# Tuning an antibody against a RelE/ParE family toxin

The target is a bacterial RelE/ParE family toxin from a type II toxin-antitoxin system: MSYKIVTSANFKRKAKPLIKKYPSIKSELAVLGKEIAENPTQGTSLGQNCYKIRLAIRSKSTGKSGGARVITYVVTADEQVVLLTIYDKKNKANPESGELDQLLNDL

The starting binder is an antibody Fv: VH: QVQLVQSGAEVKKPGASVKVSCKASGYTGKIYLMNWMRQAPGQGLEWMGWISFYDGSTKYADKFQGRVTFTLDTSISTAYMELSRLRSDDTAVYYCARPKLPGPYGLVYWGQGTLVTVSS VL: DVVMTQSPLSLPVTLGQPASISCRSSQSLLDRHGNNLLHWYLQKPGQSPQLLIYKASNRASGVPDRFSGSGSGTDFTLKISRVEAEDVGVYYCMQRLRNTVTFGQGTKLEIK

The two are predicted to dock like this:
Amino acid sequence: MSYKIVTSANFKRKAKPLIKKYPSIKSELAVLGKEIAENPTQGTSLGQNCYKIRLAIRSKSTGKSGGARVITYVVTADEQVVLLTIYDKKNKANPESGELDQLLNDL
Amino acid sequence: QVQLVQSGAEVKKPGASVKVSCKASGYTGKIYLMNWMRQAPGQGLEWMGWISFYDGSTKYADKFQGRVTFTLDTSISTAYMELSRLRSDDTAVYYCARPKLPGPYGLVYWGQGTLVTVSS
Amino acid sequence: DVVMTQSPLSLPVTLGQPASISCRSSQSLLDRHGNNLLHWYLQKPGQSPQLLIYKASNRASGVPDRFSGSGSGTDFTLKISRVEAEDVGVYYCMQRLRNTVTFGQGTKLEIK
């Protein structure tokens, strides 16, 4: 069963500058979207049905440690995964305290 | 706070169609499913389906497949339910409802209901 | 398809006494996160339904603590520790597994 991928307003806002800086992110997100649709709970659990997923960036010469993170919210009842945010791993490792609550409340 | 306001009561003849509106005010979030239910006089609640405010996708309960259509006007935060080829047993109060958050939560916000009477 | 069965369908209760309503599903309502996708509603006379309990055991905002929900998988219970006059109406359980919805038949609670 394939889940629908839904992008939040925050995800779109955060993704725009990253796509501009690293153009390959657009195609890498498309591939990741297909993977999430088939395996919605992949990544590291953050609680609250949210997951952290690593995204390698080919236009960035560093491996996975130099890529981005995508935070998801899995809505089993609606068979969808909401992309909550994306950030460069170099700038932060995990969402800040209270950030998940804020991201969910803004949906 | 979110409020769902539905269109007024309707009287229809068998074979006609009815279109009920449900306008959401207050919170402007777009990632949710608007559910439609009905309740015949003296009977229980019956789910008809949902429409996604995100992309307009729909799910219809099998009983209503082929007779019901859900649509949106996102510019005015309004969902519509149209039921065609009406029969007397379609007489019911029709409700829209949605959860507070996307996810496995209950339906928190309910419209006031729209009575549709089908009589010859 | 998930079938939801409530009992009793009619529940006369003496004011101030406890009440208990059962809901059984034909399939487990646990999702892959361990949530029970079972919700309880009260429809007071002449009103729209209102959410009482979500995910089997969580009270919705503004719901008095005399209401509690319990159960897991296929068997669920709504309890009212002390019935008050304002509790009159029809109680529904609702399943939200996957992308469909099913209501129980309803339990009409009356003060005798």

The site spans the toxin's strands around Lys4 to Thr7 and Tyr73 to Val82, a helical turn at Thr76 to Asp78, and the tail ending in Leu107. The heavy chain covers Val6, Val82 and the tail, while the light chain meets the turn and nearby Asn49 and Tyr51. Numbering runs sequentially along each chain, without an antibody scheme.

All structures and outcomes here are computed rather than measured, with each effect reflecting how a prediction model scores the interface.

## 1. Heavy-chain L33K + L101Y

Heavy-chain Leu33 rests against the toxin's Asp78, and Leu101 against its Leu104. With both swapped, the modelled interaction gets much stronger, and this becomes the best design so far.

Lys33 adds a salt bridge to Asp78, Tyr101 keeps the Leu104 contact, and light-chain Asn99 also engages Asp78. Giving an acid a positive partner probably helps, though neither swap is tested alone.

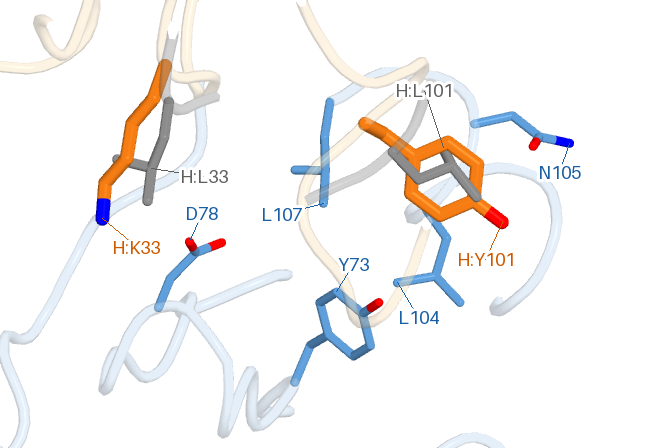
Heavy-chain L33K + L101Y near toxin Asp78, Leu104 and Leu107, with old side chains gray, new ones orange and toxin residues blue. The close-ups each come from a single predicted structure, whose polar contacts are dashed; only those that persist from model to model count as bonds in the text.

## 2. Heavy-chain D55E

Heavy-chain Asp55 forms a salt bridge with toxin Lys4. The mutant scores below the best design so far and is dropped.

Glu55 makes the same bridge, so the contacts do not explain the loss. The longer side chain may cost more to hold in place.

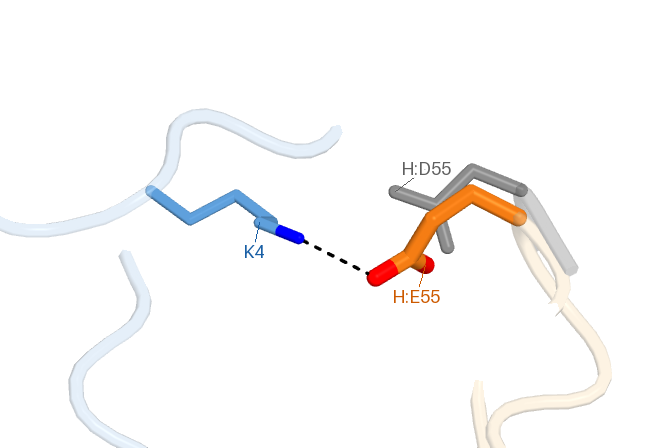
Heavy-chain D55E beside toxin Lys4.

## 3. Heavy-chain Y54F + light-chain N99M

Heavy-chain Tyr54 lies against toxin Val6 and hydrogen-bonds to Thr7, while light-chain Asn99 bonds to the toxin backbone at Ala77 and Asp78. This mutant is predicted to bind far more weakly and is discarded.

The model cannot place the antibody reliably, leaving no new contacts to read. Both swaps remove hydrogen-bonding groups, and either could be responsible.

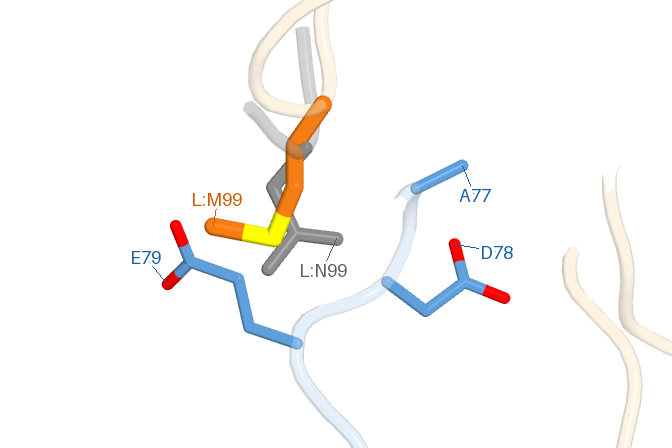
Light-chain N99M with toxin Ala77, Asp78 and Glu79.

## 4. Light-chain D31E + L97V

Light-chain Asp31 touches toxin Thr76, whereas Leu97 has no consistent partner. The pair scores above the best design so far, and both swaps are kept.

Glu31 adds a hydrogen bond to Thr76, Val97 grazes toxin Ala77, and light-chain Arg32 now meets toxin Thr41. Glutamate's extra reach is a plausible reason, but its share cannot be separated from valine's.

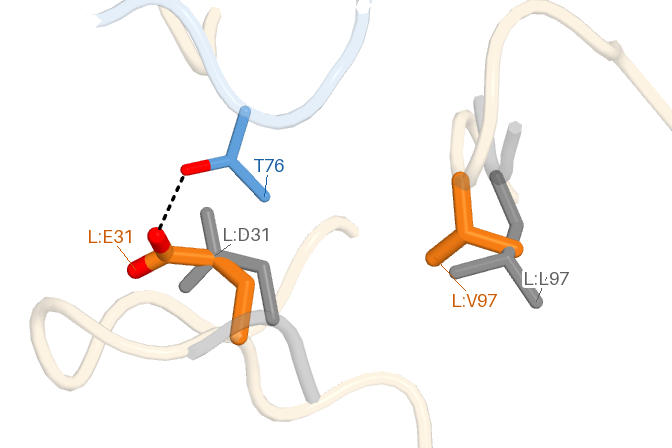
Light-chain D31E + L97V with toxin Thr76.

## 5. Light-chain H33L + V97N

Light-chain His33 nestles among toxin Asn49, Tyr51 and Val74, hydrogen-bonding to Tyr51. Val97 only brushes toxin Ala77. The modelled interaction gets much weaker, so neither swap stays.

Leu33 turns up against toxin Thr7 and Ser8, a different patch, implying that the antibody has shifted. Losing histidine's polar ring may remove an anchor, although Asn97, with no stable contact, could contribute.

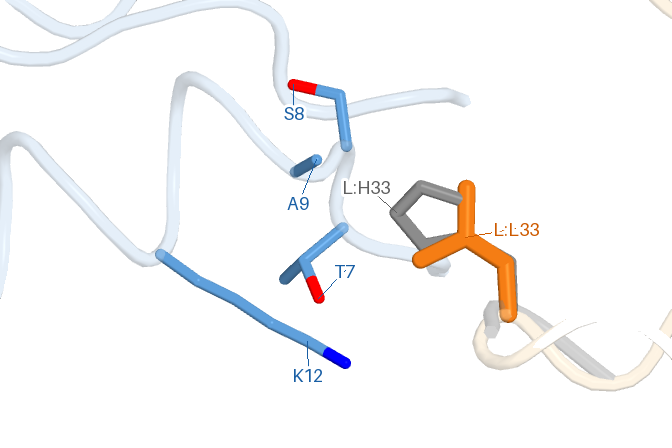
Light-chain H33L near toxin Thr7, Ser8, Ala9 and Lys12, with the old binder overlaid on the new pose.

## 6. Heavy-chain Y27K + I31D

Heavy-chain Tyr27 hydrogen-bonds to the backbone of toxin Asp106, and Ile31 sits on toxin Val6, Ser8 and Val82. The mutant is expected to be a far weaker binder and is set aside.

No dependable binding arrangement emerges. Burying a charge against two valines is a likely problem, since it must shed water without gaining a partner, but this pair cannot assign the blame.

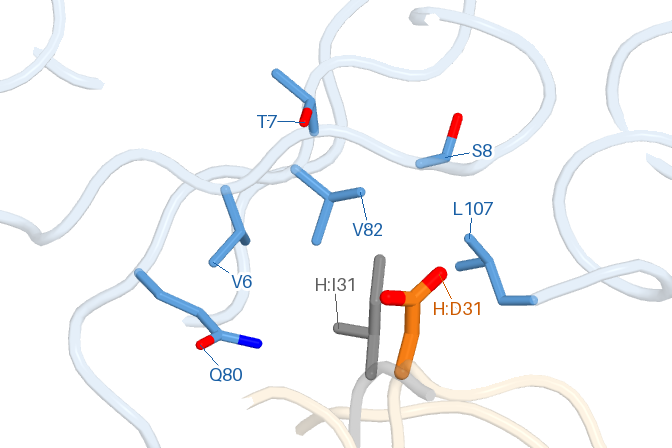
Heavy-chain I31D with toxin Val6, Ser8 and Val82.

## 7. Light-chain R32M

Light-chain Arg32 leans on toxin Thr41 and hydrogen-bonds to it. With methionine there, the antibody is predicted to bind more tightly and becomes the best design so far.

Met32 makes only glancing contact with toxin Tyr3, Thr41 and Thr76, which hardly explains the gain. Perhaps a neutral side chain suits this uncharged patch enough to outweigh the lost bond.

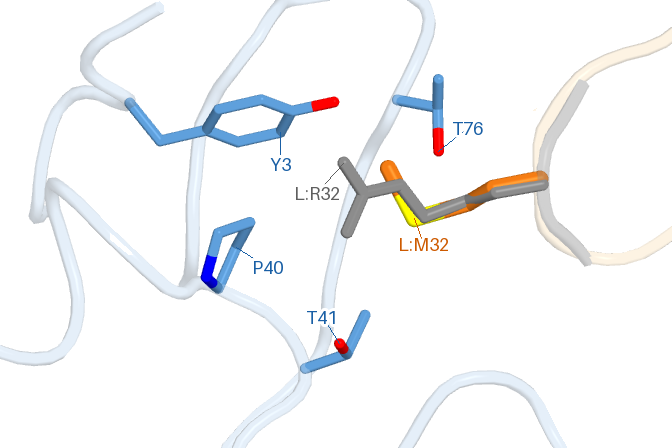
Light-chain R32M near toxin Tyr3, Pro40, Thr41 and Thr76.

## 8. Heavy-chain I31K + G103Q

Heavy-chain Ile31 covers toxin Val6, Ser8 and Val82, and Gly103 skims toxin Tyr73, Val75 and Ala77. The result scores far below the best design so far, which stays unchanged.

Lys31 leaves the valines and lies near toxin Lys12, Gln103 just reaches Tyr73, and heavy-chain Tyr54 loses its bonds to Thr7. Lost hydrophobic contact and charge repulsion probably hurt, and replacing a flexible glycine may too.

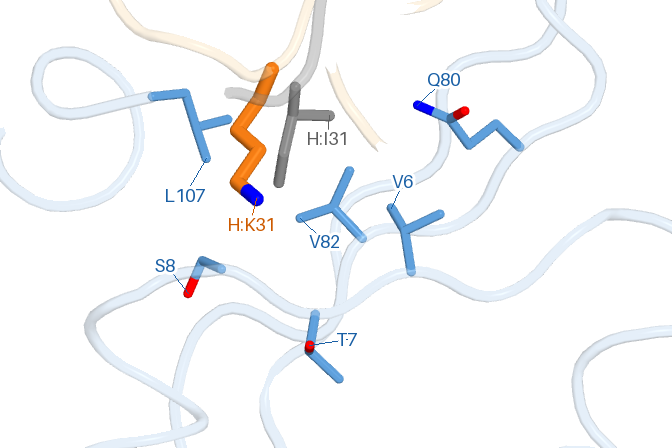
Heavy-chain I31K with toxin Val6, Thr7, Ser8 and Val82.

## 9. Heavy-chain G29E + D55F

Heavy-chain Gly29 lightly touches toxin Leu107, while Asp55 pairs with toxin Lys4. Predicted binding is much weaker, and the swaps are dropped.

Glu29 meets toxin Ser8, Ala9 and Leu107 and bonds to the Ala9 backbone, while Phe55 lies on Lys4 and Val6. However, the salt bridge disappears, and heavy-chain Ile31 slips off Ser8 and Val82. The new contacts apparently cannot replace the old ones.

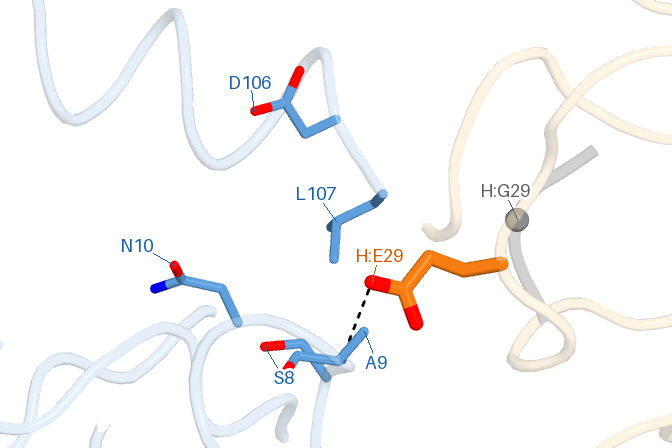
Heavy-chain G29E near toxin Ser8, Ala9 and Leu107.

## 10. Light-chain M32R + H33N

Light-chain Met32 brushes toxin Tyr3, Thr41 and Thr76, while His33 contacts Asn49 and Val74 and bonds to Tyr51. The modelled interaction gets far weaker, so both residues stay as they were.

Arg32 finds no lasting partner, and Asn33 only grazes toxin Asn49 and Thr76. Undoing the swap from mutant 7 probably costs something, as may losing the histidine ring.

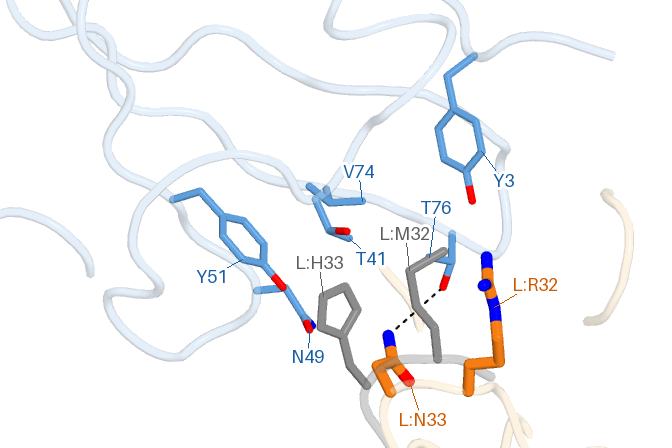
Light-chain M32R + H33N with toxin Thr41, Asn49, Tyr51, Val74 and Thr76.

## 11. Heavy-chain Y27L

Heavy-chain Tyr27 offers a hydrogen bond to the toxin backbone at Asp106. The mutant scores about level with the best design so far and is not adopted.

Leu27 makes no regular contact, but heavy-chain Lys30 takes over the bond, which may compensate. This points toward I31D as the trouble in mutant 6, although lysine at position 27 is never tested alone.

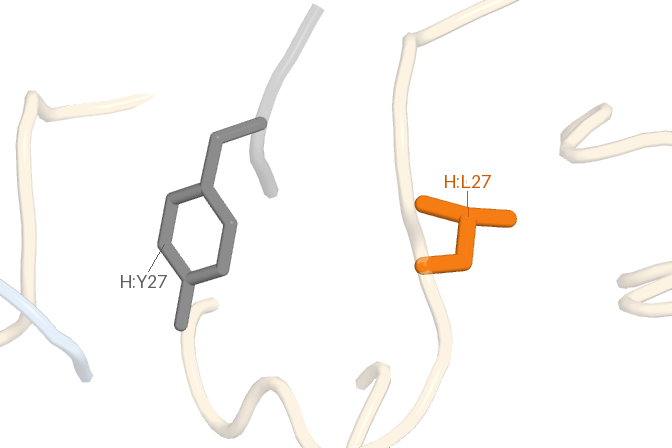
Heavy-chain Y27L, with the old binder overlaid on the new pose and no toxin residue close enough to draw.

## 12. Light-chain E31D + N99T

Light-chain Glu31 hydrogen-bonds to toxin Thr76, and Asn99 bonds to Glu79 and the backbone of Ala77 and Asp78. This mutant is expected to be a weaker binder and is not kept.

Asp31 retains the Thr76 bond, so that bond does not require glutamate's reach. Thr99 scarcely meets Ala77, making the loss of asparagine's network the likelier cause.

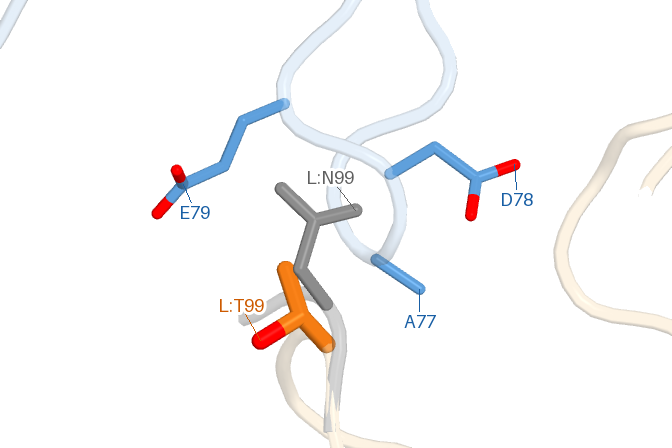
Light-chain N99T beside toxin Ala77, Asp78 and Glu79.

## 13. Heavy-chain I31R

Heavy-chain Ile31, seated on toxin Val6, Ser8 and Val82, is swapped alone. The antibody is predicted to bind much more weakly, so isoleucine stays.

Arg31 rests on toxin Leu107 instead, and heavy-chain Tyr27 and Tyr54 lose hydrogen bonding. Together with the aspartate and lysine mutants, this suggests that the valine patch needs a nonpolar partner.

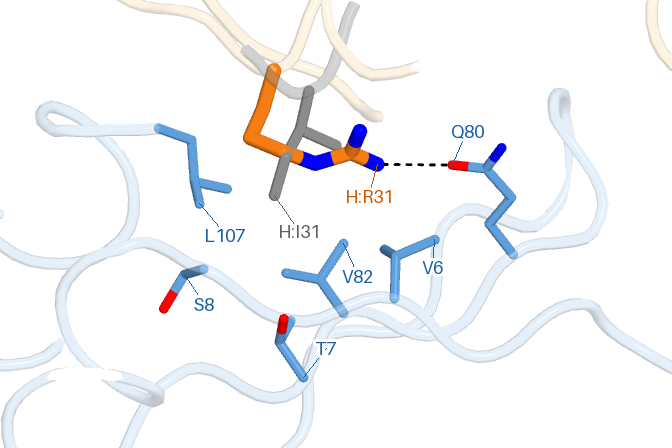
Heavy-chain I31R with toxin Val6, Ser8, Val82 and Leu107.

## 14. Heavy-chain G29R + light-chain R98K

Heavy-chain Gly29 grazes toxin Leu107, and light-chain Arg98 grazes Ala77 and Glu79. The modelled interaction is essentially unchanged, and neither swap is carried forward.

Arg29 lies against toxin Leu107 and bonds to the backbone there and at Asn105, while Lys98 keeps the same faint contacts. Heavy-chain Tyr27 loses its bond to Asp106, so the antibody may simply trade one hold on the tail for another.

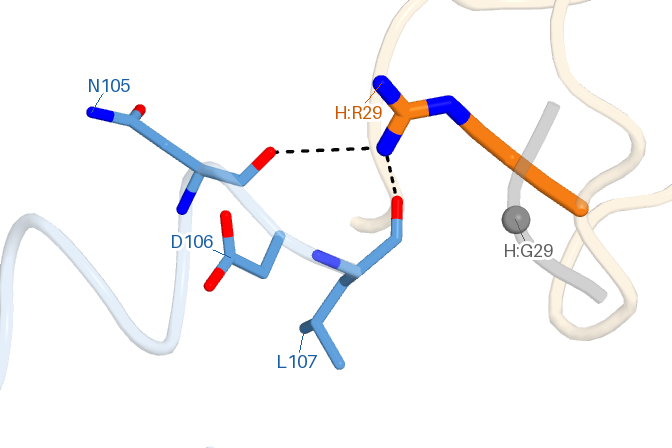
Heavy-chain G29R near toxin Asn105, Asp106 and Leu107.

## 15. Light-chain H33N

Light-chain His33 touches toxin Asn49 and Val74 and hydrogen-bonds to Tyr51. The mutant scores below the best design so far and is dropped.

Asn33 contacts and bonds to Asn49 but misses Tyr51 and Val74, probably because it is too small to span them. The loss is milder than in mutant 10, consistent with M32R adding to that decline.

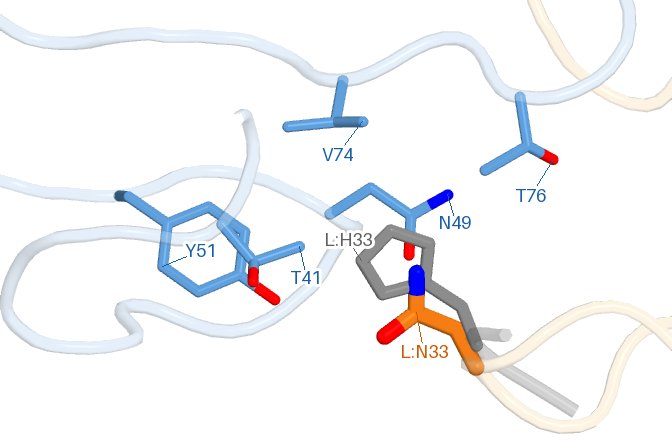
Light-chain H33N with toxin Asn49, Tyr51 and Val74.

## The final design

The best design overall is mutant 7: VH: QVQLVQSGAEVKKPGASVKVSCKASGYTGKIYKMNWMRQAPGQGLEWMGWISFYDGSTKYADKFQGRVTFTLDTSISTAYMELSRLRSDDTAVYYCARPKYPGPYGLVYWGQGTLVTVSS VL: DVVMTQSPLSLPVTLGQPASISCRSSQSLLEMHGNNLLHWYLQKPGQSPQLLIYKASNRASGVPDRFSGSGSGTDFTLKISRVEAEDVGVYYCMQRVRNTVTFGQGTKLEIK

It carries heavy-chain L33K + L101Y and light-chain D31E + R32M + L97V, and is predicted to bind far more tightly than the starting antibody.

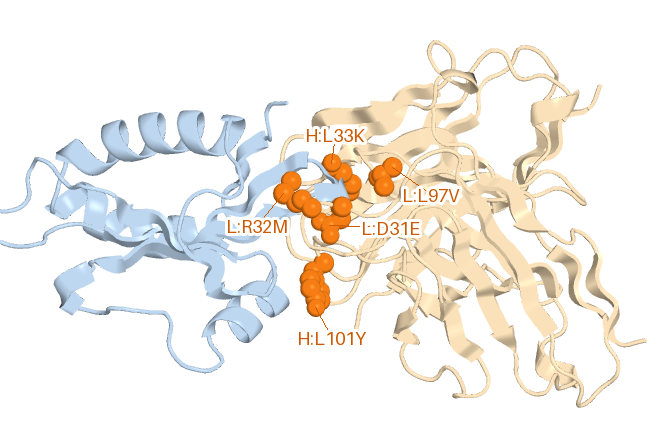
The final complex, with the toxin pale blue, the antibody pale orange and side chains that differ from the start as orange spheres.

## What this toxin wants from a binder

On the heavy chain, the predictions favor a hydrophobic Ile31 over toxin Val6 and Val82, and a short acid, Asp55, opposite toxin Lys4. They also favor the combination of Lys33, facing toxin Asp78, and Tyr101, against the tail. Heavy-chain Tyr54 bonds to toxin Thr7 and looks worth keeping, though it is never swapped alone.

On the light chain, they favor the polar ring of His33 across toxin Asn49, Tyr51 and Val74, and neutral methionine over arginine at position 32. Paired swaps support Glu31 with Val97, and the hydrogen-bonding Asn99 along toxin Ala77 to Glu79. Light-chain Leu37 and Arg96 and heavy-chain Pro102 also make contact but remain untested.

The predictions argue against charge at heavy-chain position 31, longer or aromatic replacements for heavy-chain Asp55, and stripping polar groups from established hydrogen bonds in the middle of the site. Heavy-chain positions 27 and 29 tolerate some change, but new contacts with the toxin's tail bring no predicted gain there.